# Antibody swaps against a Sporosarcina VOC family protein

The target was a VOC family protein from Sporosarcina: MLFEKIDTVFIPVRNLDSALHFYVDVLGGTPGWKDDNGVYQAVTFGDTSVTLCTNQHEHEQQTNRSLFSLYTASIVEAQAYLTSHGTDVSNIMEDGAKYLIAQDPDGNRIEVCSY

The starting antibody Fv, numbered sequentially along each chain: VH: DVQLQESGPSLVKPSQTLSLTCSVTGDSITYNAWSWIRKFPGNRLEYMGYVNTSGNTRYNPSLKSRISITRDTSKNQYYLDLNSVTTEDTATYYCANLPGEYWGQGTLVTVSA VL: DIVLTQSPATLSVTPGNSVSLSCRASQSDDTVIHWYQQKSHESPRLLIKFTSKLNSGIPSRFSGSGSGTDFTLSINSVETEDFGMYFCQQVNINSYTFGGGTKLEIK

Computed backbone of the complex, before any changes:
Amino acid sequence: MLFEKIDTVFIPVRNLDSALHFYVDVLGGTPGWKDDNGVYQAVTFGDTSVTLCTNQHEHEQQTNRSLFSLYTASIVEAQAYLTSHGTDVSNIMEDGAKYLIAQDPDGNRIEVCSY
Amino acid sequence: DVQLQESGPSLVKPSQTLSLTCSVTGDSITYNAWSWIRKFPGNRLEYMGYVNTSGNTRYNPSLKSRISITRDTSKNQYYLDLNSVTTEDTATYYCANLPGEYWGQGTLVTVSA
Amino acid sequence: DIVLTQSPATLSVTPGNSVSLSCRASQSDDTVIHWYQQKSHESPRLLIKFTSKLNSGIPSRFSGSGSGTDFTLSINSVETEDFGMYFCQQVNINSYTFGGGTKLEIK
């Protein structure tokens, strides 16, 4: 297979410290690679990662679509957990699978699902 | 270590506004949700509301017309304003983070003429 | 609105025995329960979060279980320091209601 895996998802952020608090302290990701200038910071979730970036498309429009989806075994617990950490989250919705939408500190939409 | 401390008057007259301050040390209030809870005589707890990391609030519906929770991130403080108090608002008021891992010591507020 | 009914209102127990405290929700909404202990003249202390997860620093003799409408706090081998008030709290994005409490006292 010429294309072996998804390497990362780039997440535009305005403030790296706030973003790291969300992706590491709240979501439980593991900090990984970062560049010498502090522009890029990878955060690993299991076998995949996201990469926070501070200088990418600062004026990019917020969309109604999620940048990626996180799987959880308990969507109810995930909603309560995120709310308890001050995250803006939606009610639990169902369309085949149960899911909710969370927002990171920069308003990036992230789906959380259970199936 | 995160520490919370309530401050404000211990006596408020009926029809006035009860105003309390919670001072937070050991963490930035911008990274968590922060709540107010009160304990009535007779050991009944009532959740009053919270403010989240975006500054959005959610209030107990029984209080929605009278309650306001605000914050000042530069002072690392958040506030409770409860309007039009009656003697039924006499309680010990606590500030806490939303999941209830950290609580202030509580402050007794008596509403009486 | 969801009402949380805790039972019994008072539970007398001899130290060393085990007890279970009940918290029942009036309807089954997608929710989890936190459990708190409050001793006289102290602030509430979080024991169990998200129905079954022991909070940091809480002795392992405490455990939580349940789903739907029925939730339980269990204390294995009650110690004298465990006497006091116990509250459950619904944790749902739309409601953070407390139960009325159970007083655990020495028999």

Every structure and binding effect that follows came from computation rather than experiment.

## Heavy p.Ala33Gln and light p.Phe50Val

We began with heavy p.Ala33Gln and light p.Phe50Val. The alanine had grazed target Thr83 through Gly86, while the phenylalanine had rested against target Glu77, Ala80 and Tyr81.

The pair was predicted to destabilize the complex severely, and no reliable pose emerged. Glutamine may have crowded a tight spot, or valine may have covered too little of the target helix. The starting design remained our reference.

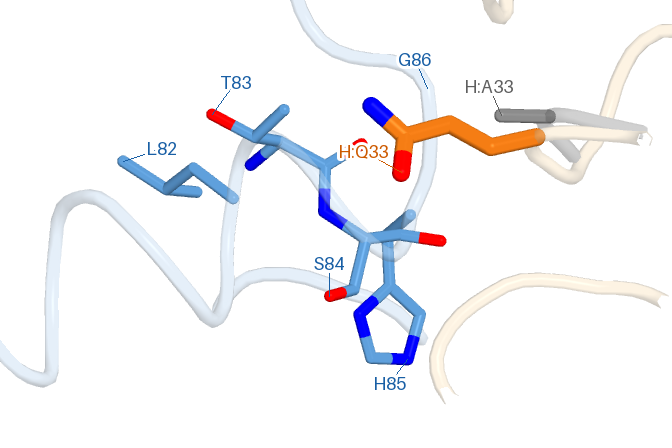
Heavy p.Ala33Gln, laid onto the earlier pose near target Leu82 through Gly86, with the old side chain gray, the new one orange and the target blue. Dashes in these pictures mark polar contacts in a single prediction; only those that persist from model to model count as bonds in the text.

## Light p.Asn92Ser and p.Ile93Lys

Next came light p.Asn92Ser and p.Ile93Lys, in CDR-L3. The asparagine had no stable partner, and the isoleucine had leaned on target Gln79 and Val89.

This variant was computed to be favorable and became the reference. Ser92 brushed target Val76 and Ala80, and Lys93 just reached target Gln79. Such faint contacts hardly explained the gain, and neither swap could claim it alone.

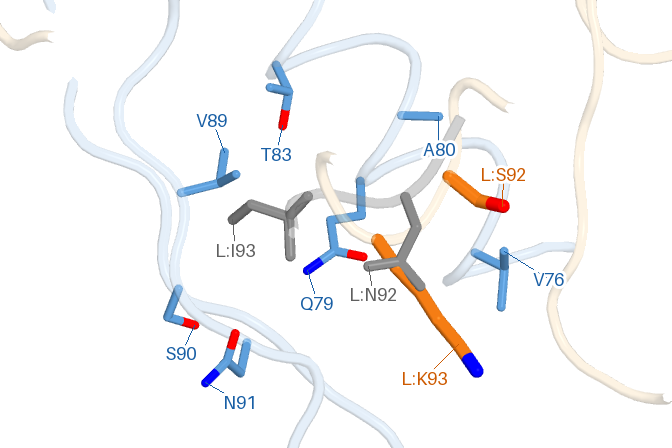
Light p.Asn92Ser and p.Ile93Lys near target Val76, Gln79, Ala80 and Val89.

## Heavy p.Tyr31Phe and p.Leu98Phe

Heavy p.Tyr31Phe removed the hydroxyl from a residue lying against target Ser18 and His21. Heavy p.Leu98Phe enlarged one that met target Thr83 and Ser84.

The computed effect was strongly unfavorable, and the antibody could not be placed with confidence. Either the lost polar tip or the added bulk might have been responsible.

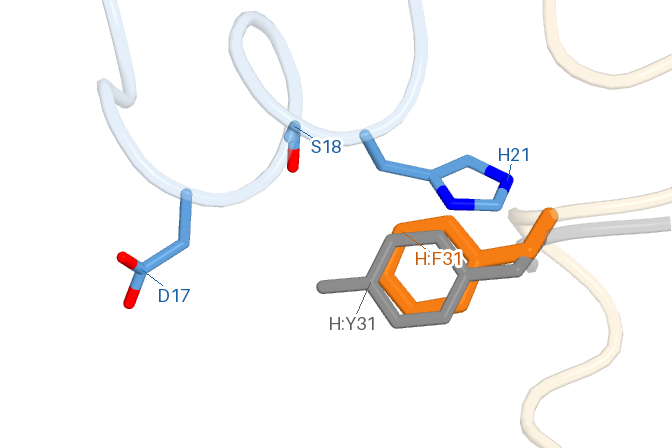
Heavy p.Tyr31Phe near target Asp17, Ser18 and His21.

## Heavy p.Asn32Gly

Then we saw a single swap, heavy p.Asn32Gly, at a CDR-H1 residue that had only skimmed target His85.

It was predicted to stabilize the complex, giving us a new reference. Glycine lightly touched target Ser84, His85 and Gly86. Heavy Tyr50 gained contact with target Thr83 and light Asn94 hydrogen-bonded to target Asn91, while heavy Pro99 left target Ser84. Removing the side chain probably let the loop settle around the end of the helix.

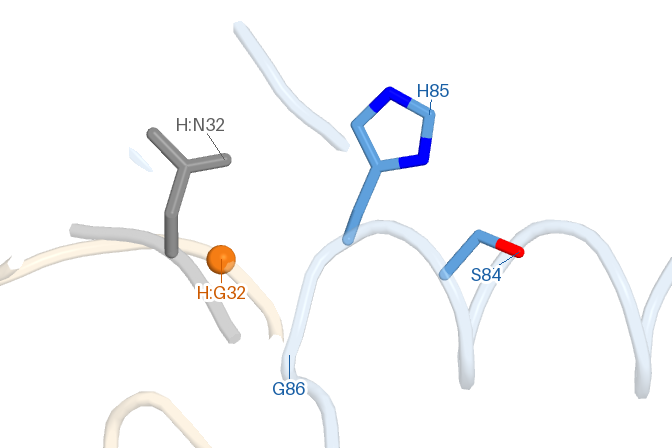
Heavy p.Asn32Gly beside target Ser84, His85 and Gly86.

## Heavy p.Gly32Met and light p.Asp30Trp

Heavy p.Gly32Met replaced that glycine by target Ser84 through Gly86, and light p.Asp30Trp replaced an aspartate resting on target Val76.

Together they were computed to be unfavorable. Tryptophan still met Val76, but methionine found no lasting partner and the pose moved. Heavy Thr53 lost its backbone hydrogen bond with target Gly86, although heavy Asn52 gained a bond to that backbone. Heavy Tyr50 slid from target Thr83 to Gly86. Bulk at either site could have displaced the antibody.

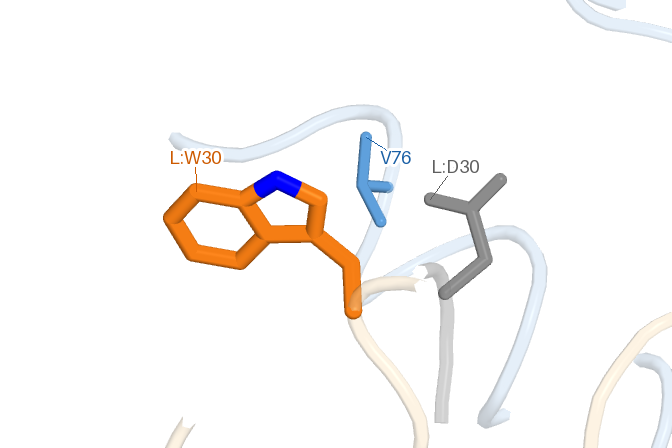
Light p.Asp30Trp at target Val76, with the old binder laid onto the new pose.

## Light p.Phe50Trp and p.Lys53Ser

In CDR-L2, light p.Phe50Trp changed the ring covering target Glu77, Ala80 and Tyr81. Light p.Lys53Ser changed the lysine that formed a salt bridge with Glu77.

The variant was predicted to destabilize the complex. Tryptophan kept the same neighbors, whereas serine no longer engaged the target. The missing charge pair was the likelier cause, though the larger ring may have contributed.

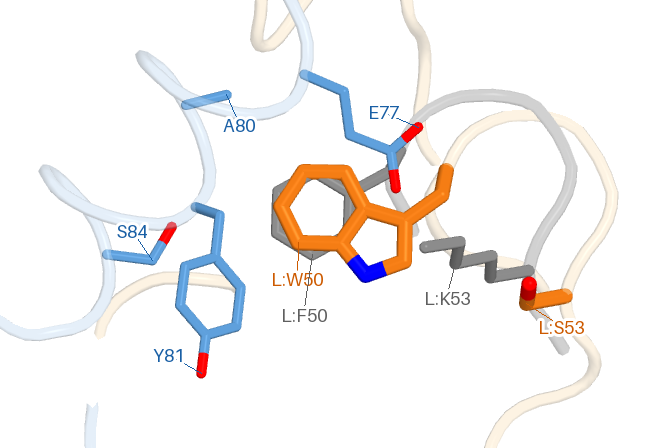
Light p.Phe50Trp and p.Lys53Ser facing target Glu77, Ala80, Tyr81 and Ser84.

## Heavy p.Tyr31Phe and p.Ser54Ile

Here heavy p.Tyr31Phe, at the contact with target His21, was joined by heavy p.Ser54Ile. That serine had hydrogen-bonded to target Asp88.

The result was computed to be highly unfavorable. Phenylalanine stayed on His21, and isoleucine pressed against Asp88. A branched hydrocarbon can shield a carboxylate from water without offering a bond in return, which may account for part of the penalty.

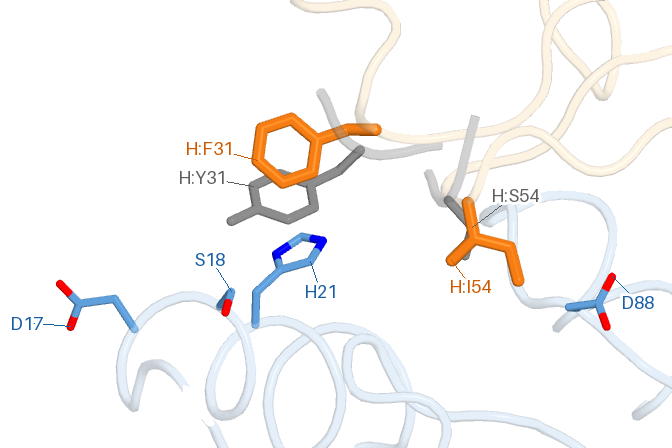
Heavy p.Tyr31Phe and p.Ser54Ile with target Asp17, Ser18, His21 and Asp88.

## Heavy p.Arg58Lys and p.Leu98Phe

Heavy p.Arg58Lys altered a residue in glancing contact with target Val89, and heavy p.Leu98Phe altered the leucine against target Ser84.

The prediction was a sharply destabilized complex. Lysine lost touch with the target, while phenylalanine met both Thr83 and Ser84. Since Phe98 had now featured in two large losses, the ring looked too bulky for this stretch of helix.

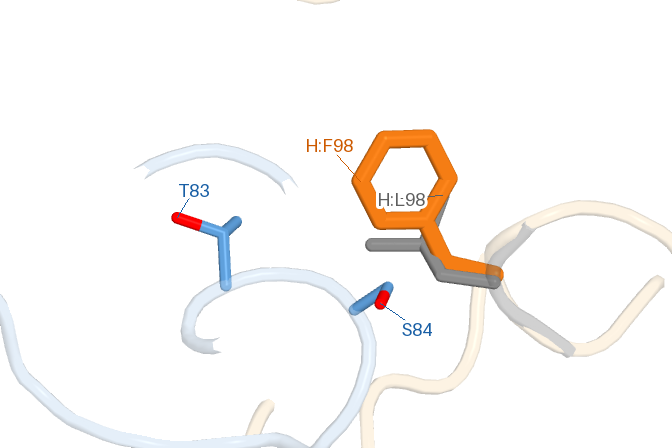
Heavy p.Leu98Phe against target Thr83 and Ser84.

## Heavy p.Gly32Arg and p.Asn56Lys

Heavy p.Gly32Arg and p.Asn56Lys each added a positive charge. The glycine had skirted target Ser84 through Gly86, and the asparagine had hydrogen-bonded to target Asp88.

This combination was computed to be very unfavorable. Lysine made a salt bridge with Asp88, but heavy Asn52 and Ser54 lost their hydrogen bonds to it. Arginine only grazed target Gly86. One of the long side chains may have nudged CDR-H2 out of alignment.

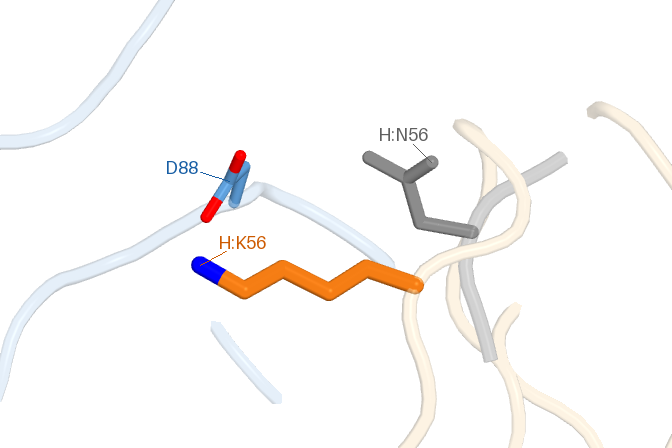
Heavy p.Asn56Lys at target Asp88.

## Heavy p.Tyr31Arg and light p.Asp29Glu

Heavy p.Tyr31Arg exchanged the tyrosine on target His21, and light p.Asp29Glu lengthened a residue without a regular target partner.

The computed effect was roughly neutral, so the reference stood. Arginine lay against His21, glutamate remained unengaged, and heavy Arg58 gained a hydrogen bond to the backbone of target Val89. Apparently the His21 contact did not require an aromatic ring.

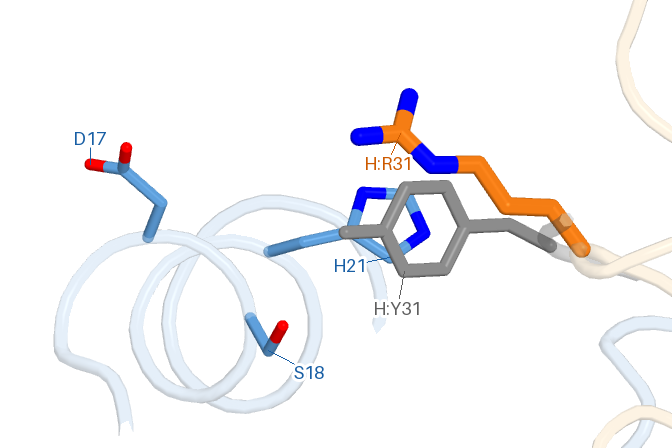
Heavy p.Tyr31Arg near target Asp17, Ser18 and His21.

## Heavy p.Arg58Gly

Heavy p.Arg58Gly removed the side chain that had brushed target Val89.

Predicted stability was essentially unchanged, and we kept the reference. Glycine made no consistent contact, so the arginine seemed dispensable. That strengthened the case against Phe98 in the earlier variant carrying Lys58.

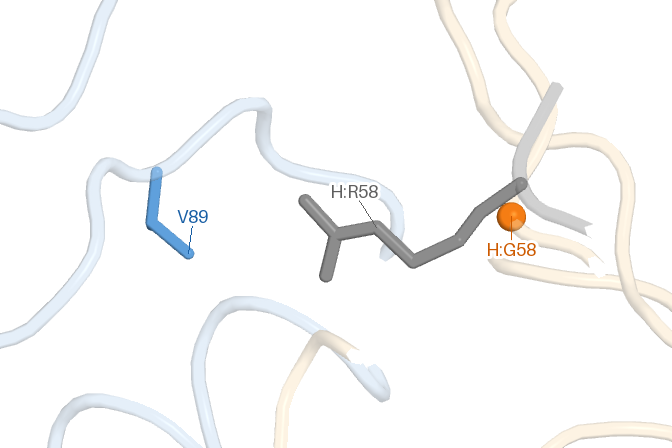
Heavy p.Arg58Gly near target Val89.

## Heavy p.Ser54Ala and light p.Asp30Leu

Heavy p.Ser54Ala took away the hydroxyl bonded to target Asp88, while light p.Asp30Leu changed the aspartate on target Val76.

The pair was computed to be about neutral and was not carried forward. Alanine skimmed target Gly86 and Asp88, and leucine reached target Val76 and Ile92. Light Asn94 lost its bond to target Asn91. Either the serine's bond mattered little, or extra hydrophobic contact offset its loss.

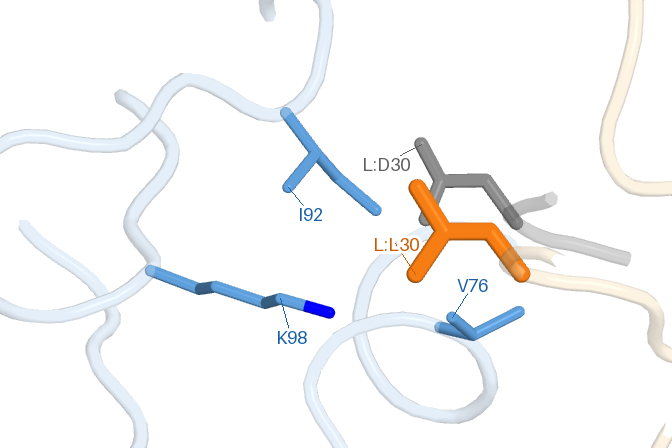
Light p.Asp30Leu among target Val76, Ile92 and Lys98.

## Heavy p.Asn56Lys

Heavy p.Asn56Lys now appeared alone, again replacing a hydrogen-bond partner of target Asp88.

It was predicted to leave stability much the same, and the reference held. Lysine lay against Asp88 and formed the salt bridge, this time with the neighboring hydrogen bonds intact. The backbone of light Lys93 bonded to target Gln79, while light Asn94 let go of target Asn91. The earlier large loss therefore pointed to heavy Arg32, alone or in combination.

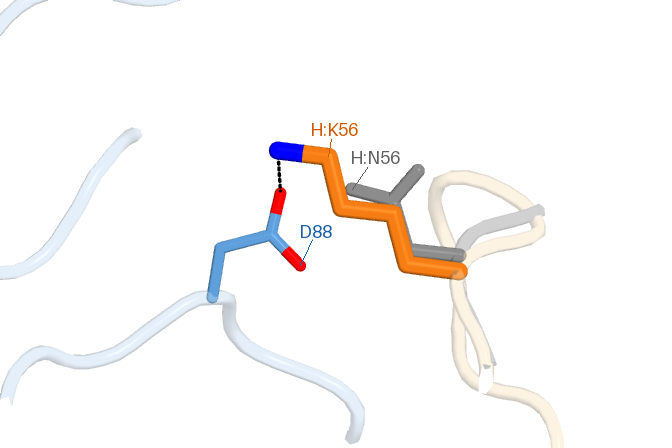
Heavy p.Asn56Lys beside target Asp88.

## Heavy p.Leu98Ser and light p.Thr31Leu

Heavy p.Leu98Ser shrank the residue on target Ser84. Light p.Thr31Leu replaced a threonine that had only just reached target Val76.

These swaps were predicted to stabilize the complex, and both entered the reference. Serine kept the Ser84 contact, while leucine had no persistent target partner. Its neighbor, light Val32, now rested on target Ala80, and light Asn94 lost its bond to target Asn91. A subtle repositioning of CDR-L1 might have helped.

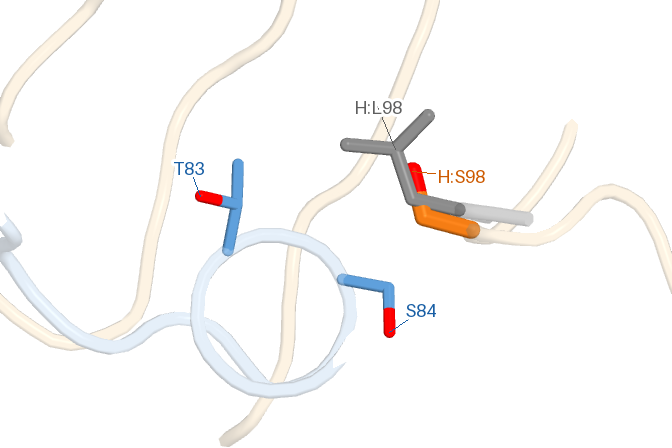
Heavy p.Leu98Ser near target Thr83 and Ser84.

## Heavy p.Ser98Leu

Heavy p.Ser98Leu reversed one of those swaps, replacing the serine against target Ser84.

The reversal was computed to be neutral, or nearly so, and serine stayed. Leucine touched the same residue. With the two apparently interchangeable, the preceding gain most likely came from light Leu31, acting indirectly.

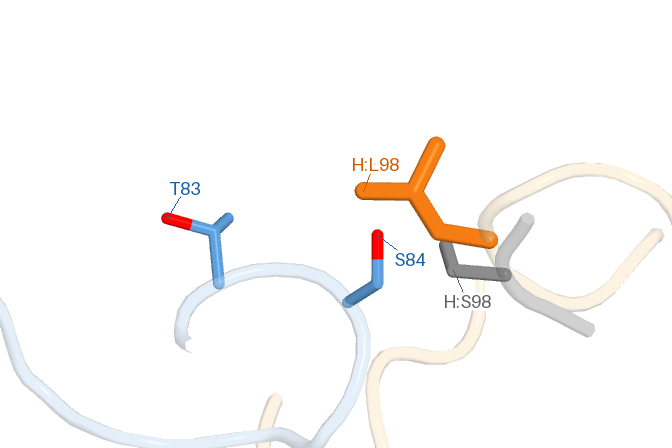
Heavy p.Ser98Leu near target Thr83 and Ser84.

## Heavy p.Tyr31Phe and p.Gly32Asn

Heavy p.Tyr31Phe and p.Gly32Asn changed adjacent residues, the first on target His21 and the second close to target Ser84 through Gly86.

The computed outcome was unfavorable. Phenylalanine retained His21, asparagine met target His85 and made a backbone hydrogen bond with it, and heavy Pro99 regained target Ser84. Added contacts thus did not guarantee a better prediction. The loss agreed with the earlier preference for glycine, although Phe31 may have shared the blame.

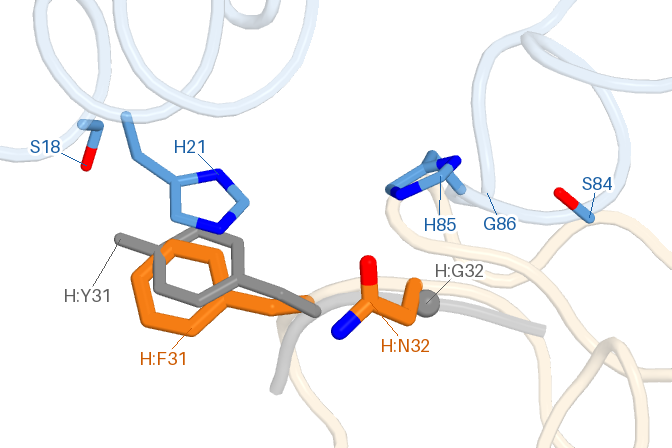
Heavy p.Tyr31Phe and p.Gly32Asn with target Ser18, His21, Ser84, His85 and Gly86.

## Heavy p.Tyr31Met and light p.Val91Phe

Heavy p.Tyr31Met replaced the tyrosine on target His21, and light p.Val91Phe enlarged a valine that had grazed target Ala80.

The variant was predicted to destabilize the complex greatly. Methionine kept the His21 contact, and phenylalanine pressed on target Ala80 and Thr83. The ring may have crowded the helix, or heavy position 31 may prefer the polar tip that tyrosine and arginine share.

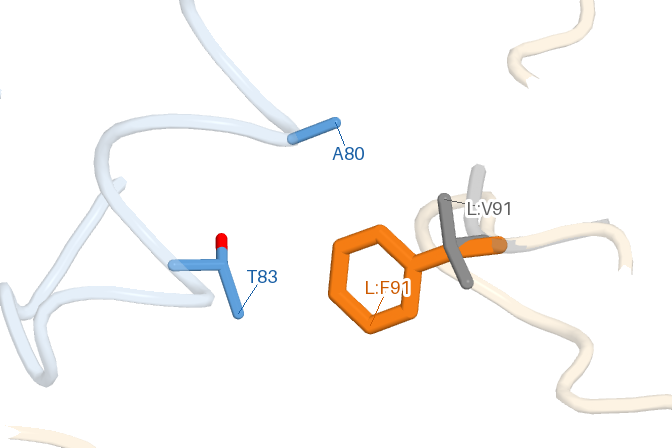
Light p.Val91Phe against target Ala80 and Thr83.

## The design with heavy p.Asn32Gly and p.Leu98Ser, and light p.Thr31Leu, p.Asn92Ser and p.Ile93Lys

The best design carried these five swaps. It had a confidently modelled interface and was computed to be far more favorable than the start.

Its sequence was: VH: DVQLQESGPSLVKPSQTLSLTCSVTGDSITYGAWSWIRKFPGNRLEYMGYVNTSGNTRYNPSLKSRISITRDTSKNQYYLDLNSVTTEDTATYYCANSPGEYWGQGTLVTVSA VL: DIVLTQSPATLSVTPGNSVSLSCRASQSDDLVIHWYQQKSHESPRLLIKFTSKLNSGIPSRFSGSGSGTDFTLSINSVETEDFGMYFCQQVSKNSYTFGGGTKLEIK

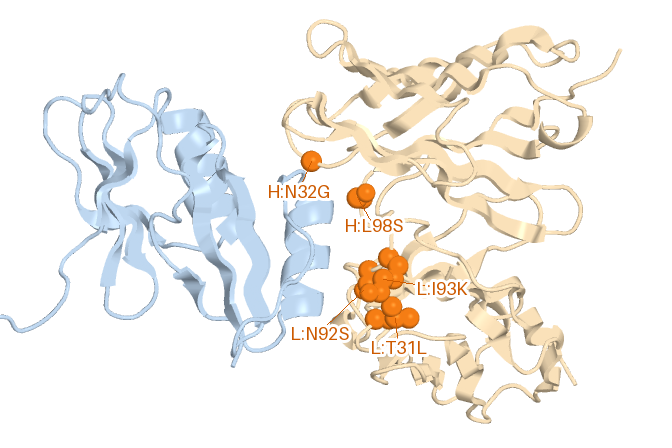
The whole final complex, with the target pale blue, the binder pale orange and side chains differing from the start as orange spheres.

So what did this target want? The predictions favored a close fit along its helix from Val76 to His85 and into the following loop. Light Phe50 covered target Glu77, Ala80 and Tyr81, with positively charged light Lys53 pairing with Glu77. Light Val32 met target Val76 and Ala80, and light Asp30 touched Val76 while forming a salt bridge with target Lys98. Heavy Tyr50 lay on target Thr83, and heavy Ala33 and Ser98 on Ser84.

In the loop, heavy Thr53 hydrogen-bonded to the backbone of target Gly86, while small polar residues, heavy Asn52, Ser54 and Asn56, bonded to target Asp88. Lysine was tolerated at heavy 56, and alanine appeared acceptable at heavy 54. Against target His21, heavy 31 fared best with tyrosine or arginine.

The predictions also favored glycine at heavy 32, probably leucine at light 31, and serine with lysine at light 92 and 93. They argued against bulk at heavy 32, 33, 54 and 98 or light 91, against purely nonpolar residues at heavy 31, and against giving up light Phe50 or Lys53. Those cautions came largely from paired swaps and remained inferences, but together they suggested leaving the helix room while preserving its polar partners.